# Redesigning a nanobody against an Aequorivita STAS/SEC14 domain-containing protein

The target was a STAS/SEC14 domain-containing protein from Aequorivita: MISSFTLADNIIGFIVDGPYDEGSVEKIQIEVNNKLEVYDKVSLYIEDTINADISLKAVIKSLPFKIKTGNRFDRVAVVTDRKWLQIVSTLEKLFFNAELRIFPTQQRLDAIQWISH

The starting nanobody, numbered sequentially along its chain, was: QWQLVESGGGLVQAGGSLRLSCTASGFLSDALFVGWYRQTAGNEREWVAFILEDDETYYADSVKGRFTISRDNAKNTVYLQMNSLKPEDTAVYYCAALTEDDGVSVHWGQGTPVTVSS

Co-folded model of the target and the binder:
Amino acid sequence: MISSFTLADNIIGFIVDGPYDEGSVEKIQIEVNNKLEVYDKVSLYIEDTINADISLKAVIKSLPFKIKTGNRFDRVAVVTDRKWLQIVSTLEKLFFNAELRIFPTQQRLDAIQWISH
Amino acid sequence: QWQLVESGGGLVQAGGSLRLSCTASGFLSDALFVGWYRQTAGNEREWVAFILEDDETYYADSVKGRFTISRDNAKNTVYLQMNSLKPEDTAVYYCAALTEDDGVSVHWGQGTPVTVSS
């Protein structure tokens, strides 16, 4: 299951606490696009939990949206303890004009503070 | 162990064409993502094009319409056809592949330099 929340007007968060599949990717796209109807740029916070079931293939399927929307992002925080997601996120950094930072879950509050500035 | 080797770089005049090749030691059909990146001195690498496992292709706005990425699994090679080259295309070009053979791995080639003169 993926949950969304608003941290600020132009900052949207997602928590992955279950399967991350094509439906999860679509939910992220819809909610980001809804924010972009009102704001020129948005910032993203994306966190996974120990209960998340994330496939590499699903992460790769999100790349086209990230690239198409990439100049509309300001800051992106990825909060994960999964080493393979940290590796993939480092590769994804190269697609963005936005700042992307990766945080372990014990630094969740640092990520929230960073994304809010 | 996966290795990537780029070739086909060189010096070309503006308006010219080059074809870069990226040959993998592993089976390229097993890569979920293969992409081309480029880097000028003093700057971070920027993406150019990539091709997914299902052969969908994507391009940076700066190269769209001029560059074409393709894959030949029989030759274990990904190509970047670069047409209508401009001086701003001058860079070292790298290929990268994302695989899930032994856990998730990103593999980079050594780079092939491309110089476009006016």

All structures and binding effects described here were predicted by computer, and none was measured.

1. We began with L98H in the nanobody's CDR3 loop, where the leucine lay against target residues L56, I60 and V88. The mutant ranked worse, so the starting design remained the parent sequence, our best so far. It could not be placed on the target with confidence, probably because a polar ring was a poor substitute for leucine among three hydrophobic side chains.

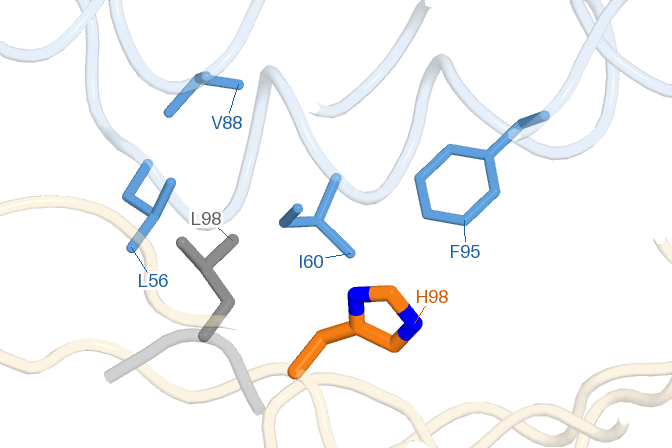
L98H is shown with target L56, I60, V88 and F95, the old side chain in gray, the new one in orange and the target's residues in blue. Here and below, any dashes link polar atoms that lie close in one sampled model; the text follows the consensus of the predictions, so the two can differ.

2. Nearby in CDR3, E100D shortened a glutamate that touched the target's L56. Predicted binding was essentially unchanged, and the replacement was not kept. Aspartate still reached L56, which suggested that the extra carbon of glutamate mattered little.

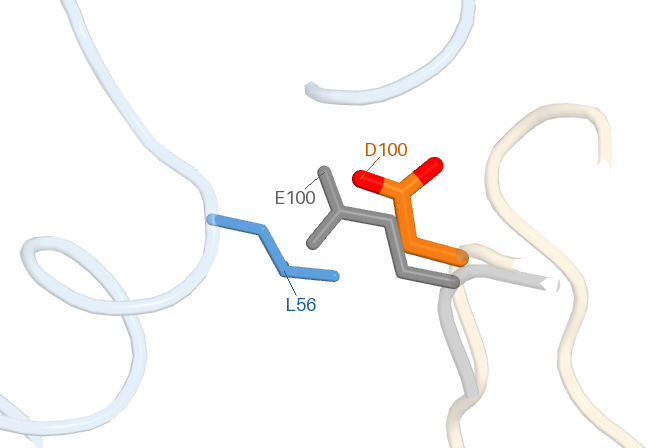
E100D is shown beside target L56.

3. In CDR2, E53D shortened a glutamate that formed a salt bridge with target K57. This mutant ranked about level with the parent sequence, which stayed in place. The bridge survived, so either acid seemed able to meet the flexible lysine.

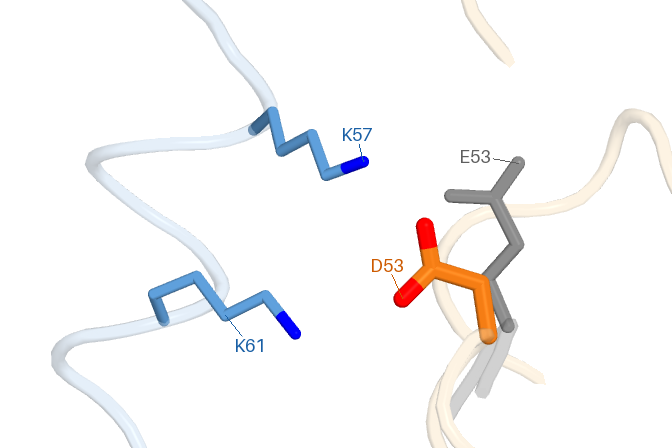
E53D is shown with target K57 and K61.

4. Next came F33M in CDR1, where the phenylalanine rested against target L63, L91 and F95. The mutant was predicted to bind more tightly and became the parent sequence. Methionine kept L63 and L91 but lost F95, so the contacts alone did not explain the gain. Perhaps a flexible hydrophobic chain fitted more easily than a rigid ring.

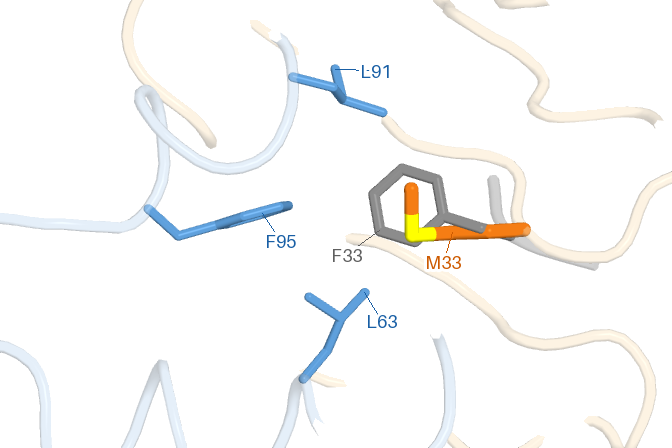
F33M is shown among target L63, L91 and F95.

5. With M33 in place, L98H was tried again, the leucine now touching target L56 and I60. It ranked far worse and was dropped. No reliable binding arrangement emerged, again suggesting that histidine alone could not stand in for leucine against this nonpolar patch.

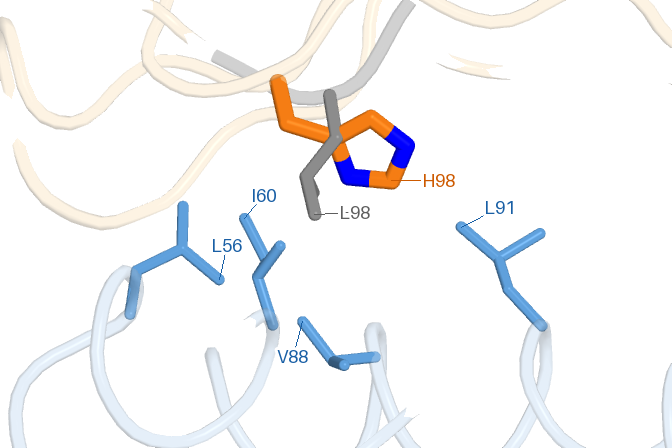
L98H is shown with target L56, I60, V88 and L91.

6. E53D also returned on the new parent sequence, whose glutamate still paired with target K57. The ranking hardly moved, and E53 stayed. Aspartate made the same salt bridge, reinforcing the impression that the acid's length was unimportant here.

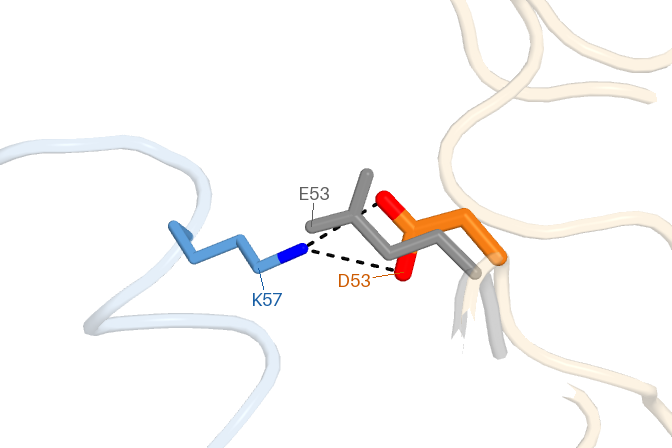
E53D is shown beside target K57.

7. V106R replaced a CDR3 valine that sat against target I87 and L91. The mutant was predicted to bind far more weakly and was set aside. Its position on the target became uncertain. A long, charged arginine was probably hard to accommodate where a small side chain had met two hydrophobic ones.

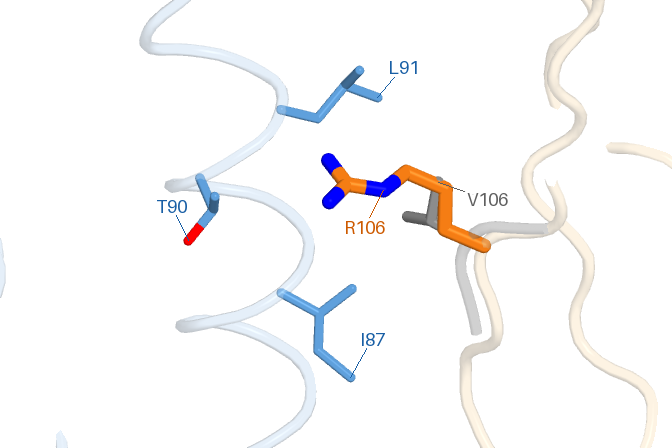
V106R is shown with target I87, T90 and L91.

8. L98H+E100D+V104P changed three CDR3 residues together. All three had touched target L56, with L98 also reaching target I60, and V104 target W84. The mutant ranked better, and all three replacements entered the parent sequence. H98 lay against I60, D100 against L56, and P104 against L56 and W84. Elsewhere, the nanobody's M33 traded target L91 for I60, its W47 gained L94, its Y37 lost L91, and its L52 largely withdrew from I60. Proline restricts the backbone and may have shaped the loop so that histidine became acceptable, but V104P was never tested alone, so the credit belonged to the combination.

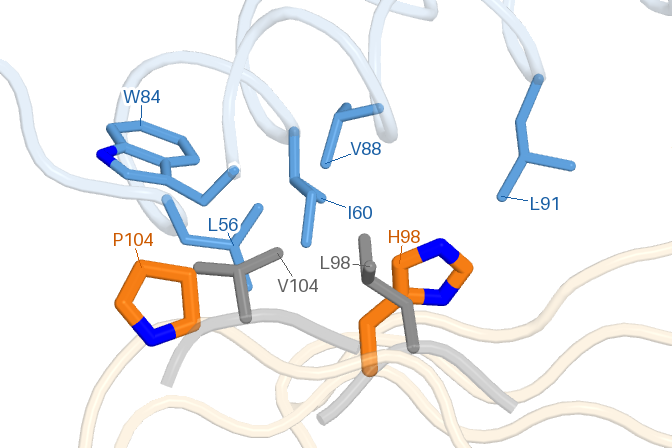
V104P+L98H is shown with target L56, I60, W84, V88 and L91.

9. Back in CDR2, Y58R replaced a tyrosine that leaned on target P64. This ranked far worse than the parent sequence and went no further. The modelled complex was too uncertain to read contacts from. Aromatic rings often stack well on proline, and arginine presumably offered no equivalent fit.

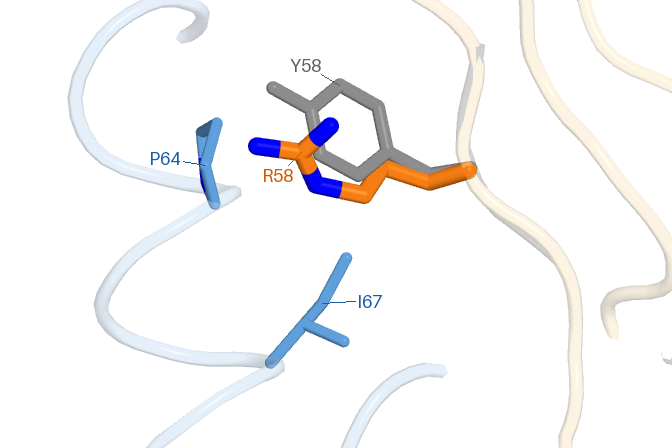
Y58R, overlaid on the parent sequence's pose, is shown with target P64 and I67.

10. In L32D+M33D+T99L, the old L32 had contacted target L56, K57 and I60, M33 had contacted target I60 and L63, and T99 had only grazed target L56. The mutant was predicted to bind far more weakly and was discarded. It had no dependable placement. Burying two CDR1 carboxylates against a mostly hydrophobic surface was the likeliest cost, although an effect of T99L could not be separated out.

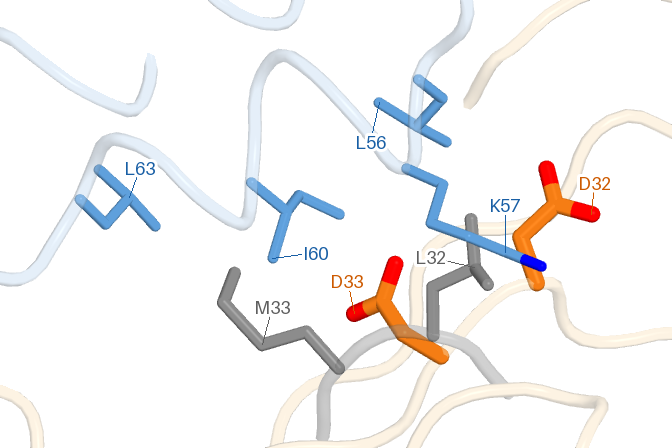
L32D+M33D is shown with target L56, K57, I60 and L63.

11. L52Y replaced a CDR2 leucine that by now only brushed target I60. The mutant was predicted to bind far more tightly and took over as the parent sequence. Tyrosine lay across target I60, K61 and P64 and made a hydrogen bond to the backbone of I60. Its longer reach apparently filled space that leucine had left open, while giving its hydroxyl a partner. The nanobody's Y37, E44 and H98 also picked up target L91, L94 and L56, respectively, while its W47 lost L94 and its V106 eased away from L91.

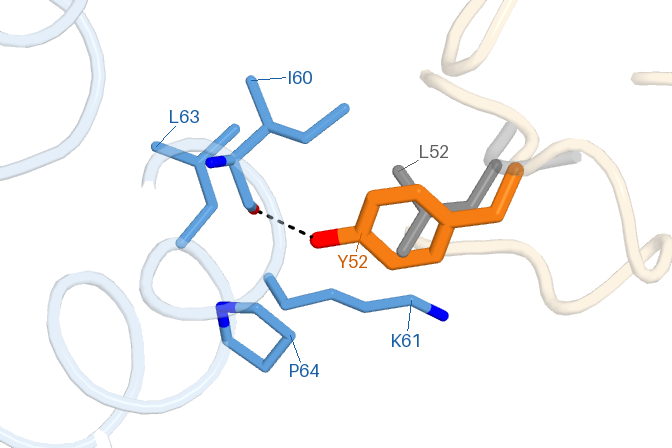
L52Y is shown with target I60, K61, L63 and P64.

12. L32V+F50L+Y58H altered three contact residues. On the target, L32 had met L56 and K57, F50 had spanned L63, I67 and F95, and Y58 had covered P64. The mutant ranked far worse, leaving the parent sequence as it was. V32 kept its partners and added I60, and H58 still met P64, but L50 retained only F95. The nanobody's Y37 and E44 also lost target L91 and L94, respectively, while its V106 regained L91. Losing the broad phenylalanine ring was a plausible cause, though no mutant isolated it.

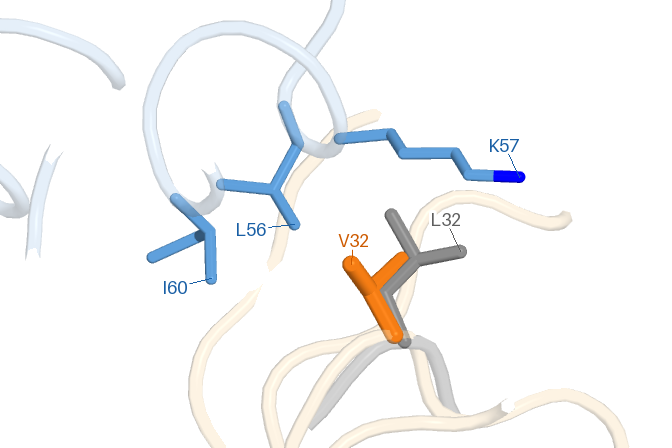
L32V is shown with target L56, K57 and I60.

13. D54E lengthened a CDR2 aspartate that formed a salt bridge with target K61. Although the charge was preserved, the mutant was predicted to bind far more weakly and was not kept. There was no trustworthy complex whose contacts could explain this. Unlike position 53, this site may have depended on the acid's exact length, for either the bridge or the shape of the loop.

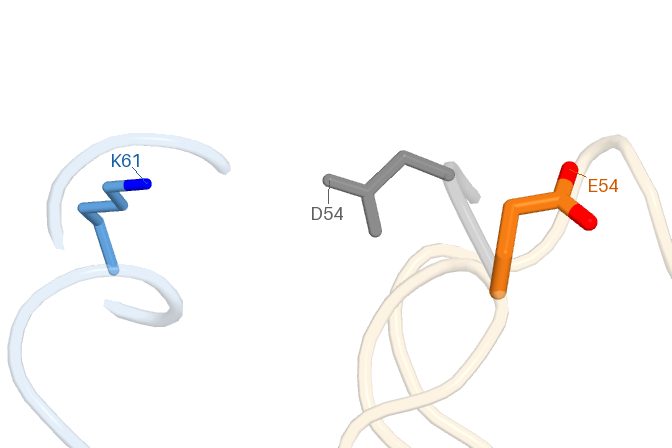
D54E is shown beside target K61.

14. Y52R+Y58P+T99V came next. Y52 had supplied the backbone hydrogen bond and contacts with target I60, K61 and P64, Y58 had also touched P64, and T99 had skimmed target L56. The mutant ranked far worse and was dropped. Its binding geometry was unresolved. Removing both rings around P64 probably hurt, and proline may also have distorted the nanobody's backbone, but the individual effects were unknown.

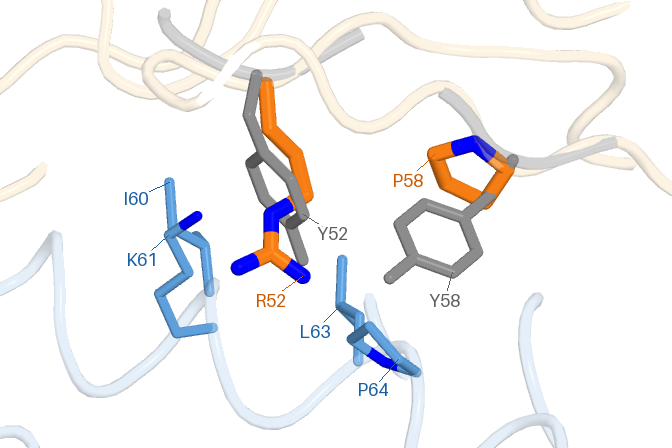
Y52R+Y58P, overlaid on the parent sequence's pose, is shown with target I60, K61, L63 and P64.

15. T99N+P104A+V106T took us back to CDR3. P104 had rested on target L56 and W84, whereas T99 had only marginal contact with target L56, as did V106 with target I87, V88 and L91. This mutant was predicted to bind far more weakly, so the parent sequence stood. No convincing placement was found. The loop may have loosened without proline, or threonine may have been too polar for its surroundings, and T99N could also have contributed.

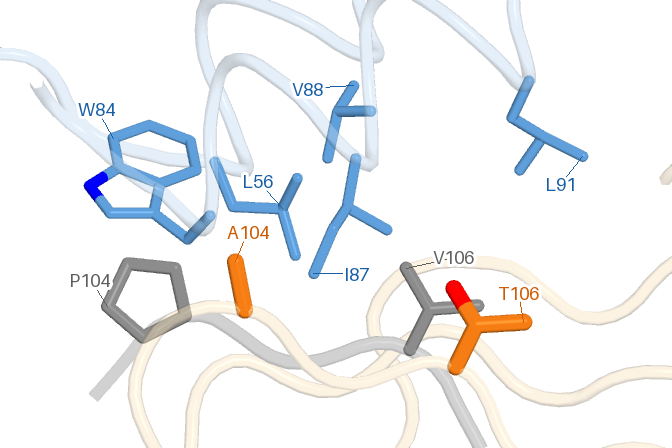
P104A+V106T is shown with target L56, W84, I87, V88 and L91.

16. E56R reversed the charge of a CDR2 glutamate that lightly touched target K61. It ranked worse and was not carried forward. The arginine sat close to K61, making repulsion between two positive charges the likely reason.

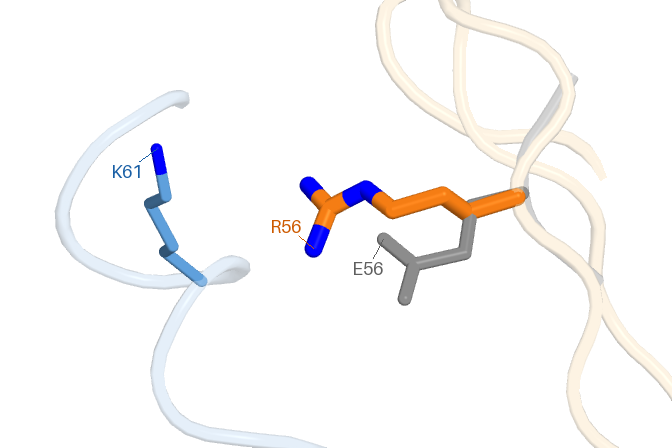
E56R is shown beside target K61.

The best design overall was mutant 11, which carried F33M+L52Y+L98H+E100D+V104P. It ranked far better than the starting nanobody, and its interface was predicted with confidence.

Its sequence was: QWQLVESGGGLVQAGGSLRLSCTASGFLSDALMVGWYRQTAGNEREWVAFIYEDDETYYADSVKGRFTISRDNAKNTVYLQMNSLKPEDTAVYYCAAHTDDDGPSVHWGQGTPVTVSS

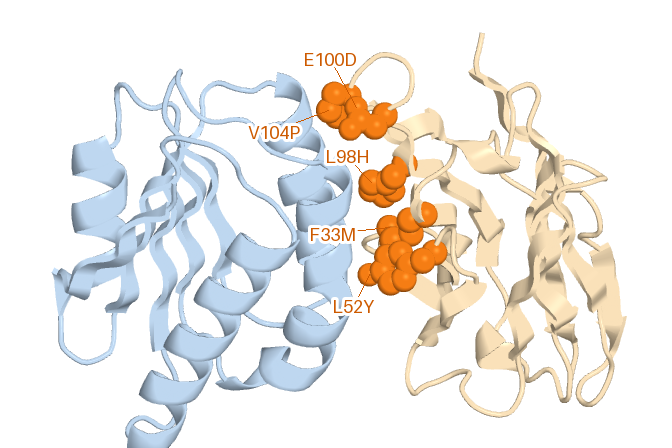
The whole final complex is shown with the target in pale blue, the nanobody in pale orange and the side chains that differ from the start as orange spheres.

So what did this target want from a binder? The predictions favored broad hydrophobic coverage of its helices, with acidic side chains near its lysines. In CDR2, that meant aromatic rings: F50 across target L63, I67 and F95, Y58 on target P64, and above all Y52, which combined packing with a hydrogen bond to the target's backbone. Beside these, either acid served at nanobody position 53 opposite target K57, while aspartate was preferred at 54 opposite target K61.

In CDR1, the predictions favored hydrophobic side chains, with leucine retained at 32 and methionine preferred to phenylalanine at 33. In CDR3, they favored H98, D100 and P104 as a set against target L56, I60 and W84, whereas histidine introduced alone was a liability. The framework's Y37, E44, W47 and W108 covered target I67, L91, L94 and F95, but were never varied, so their preferences remained untested.

The predictions argued against arginine at nanobody positions 58 and 106, a positive charge near target K61, and combinations that put acids at 32 and 33 or shrank or removed the CDR2 rings. They also gave reason for care with seemingly conservative replacements, since exchanging one acid for the other made little difference at position 53 and was very costly next door at 54.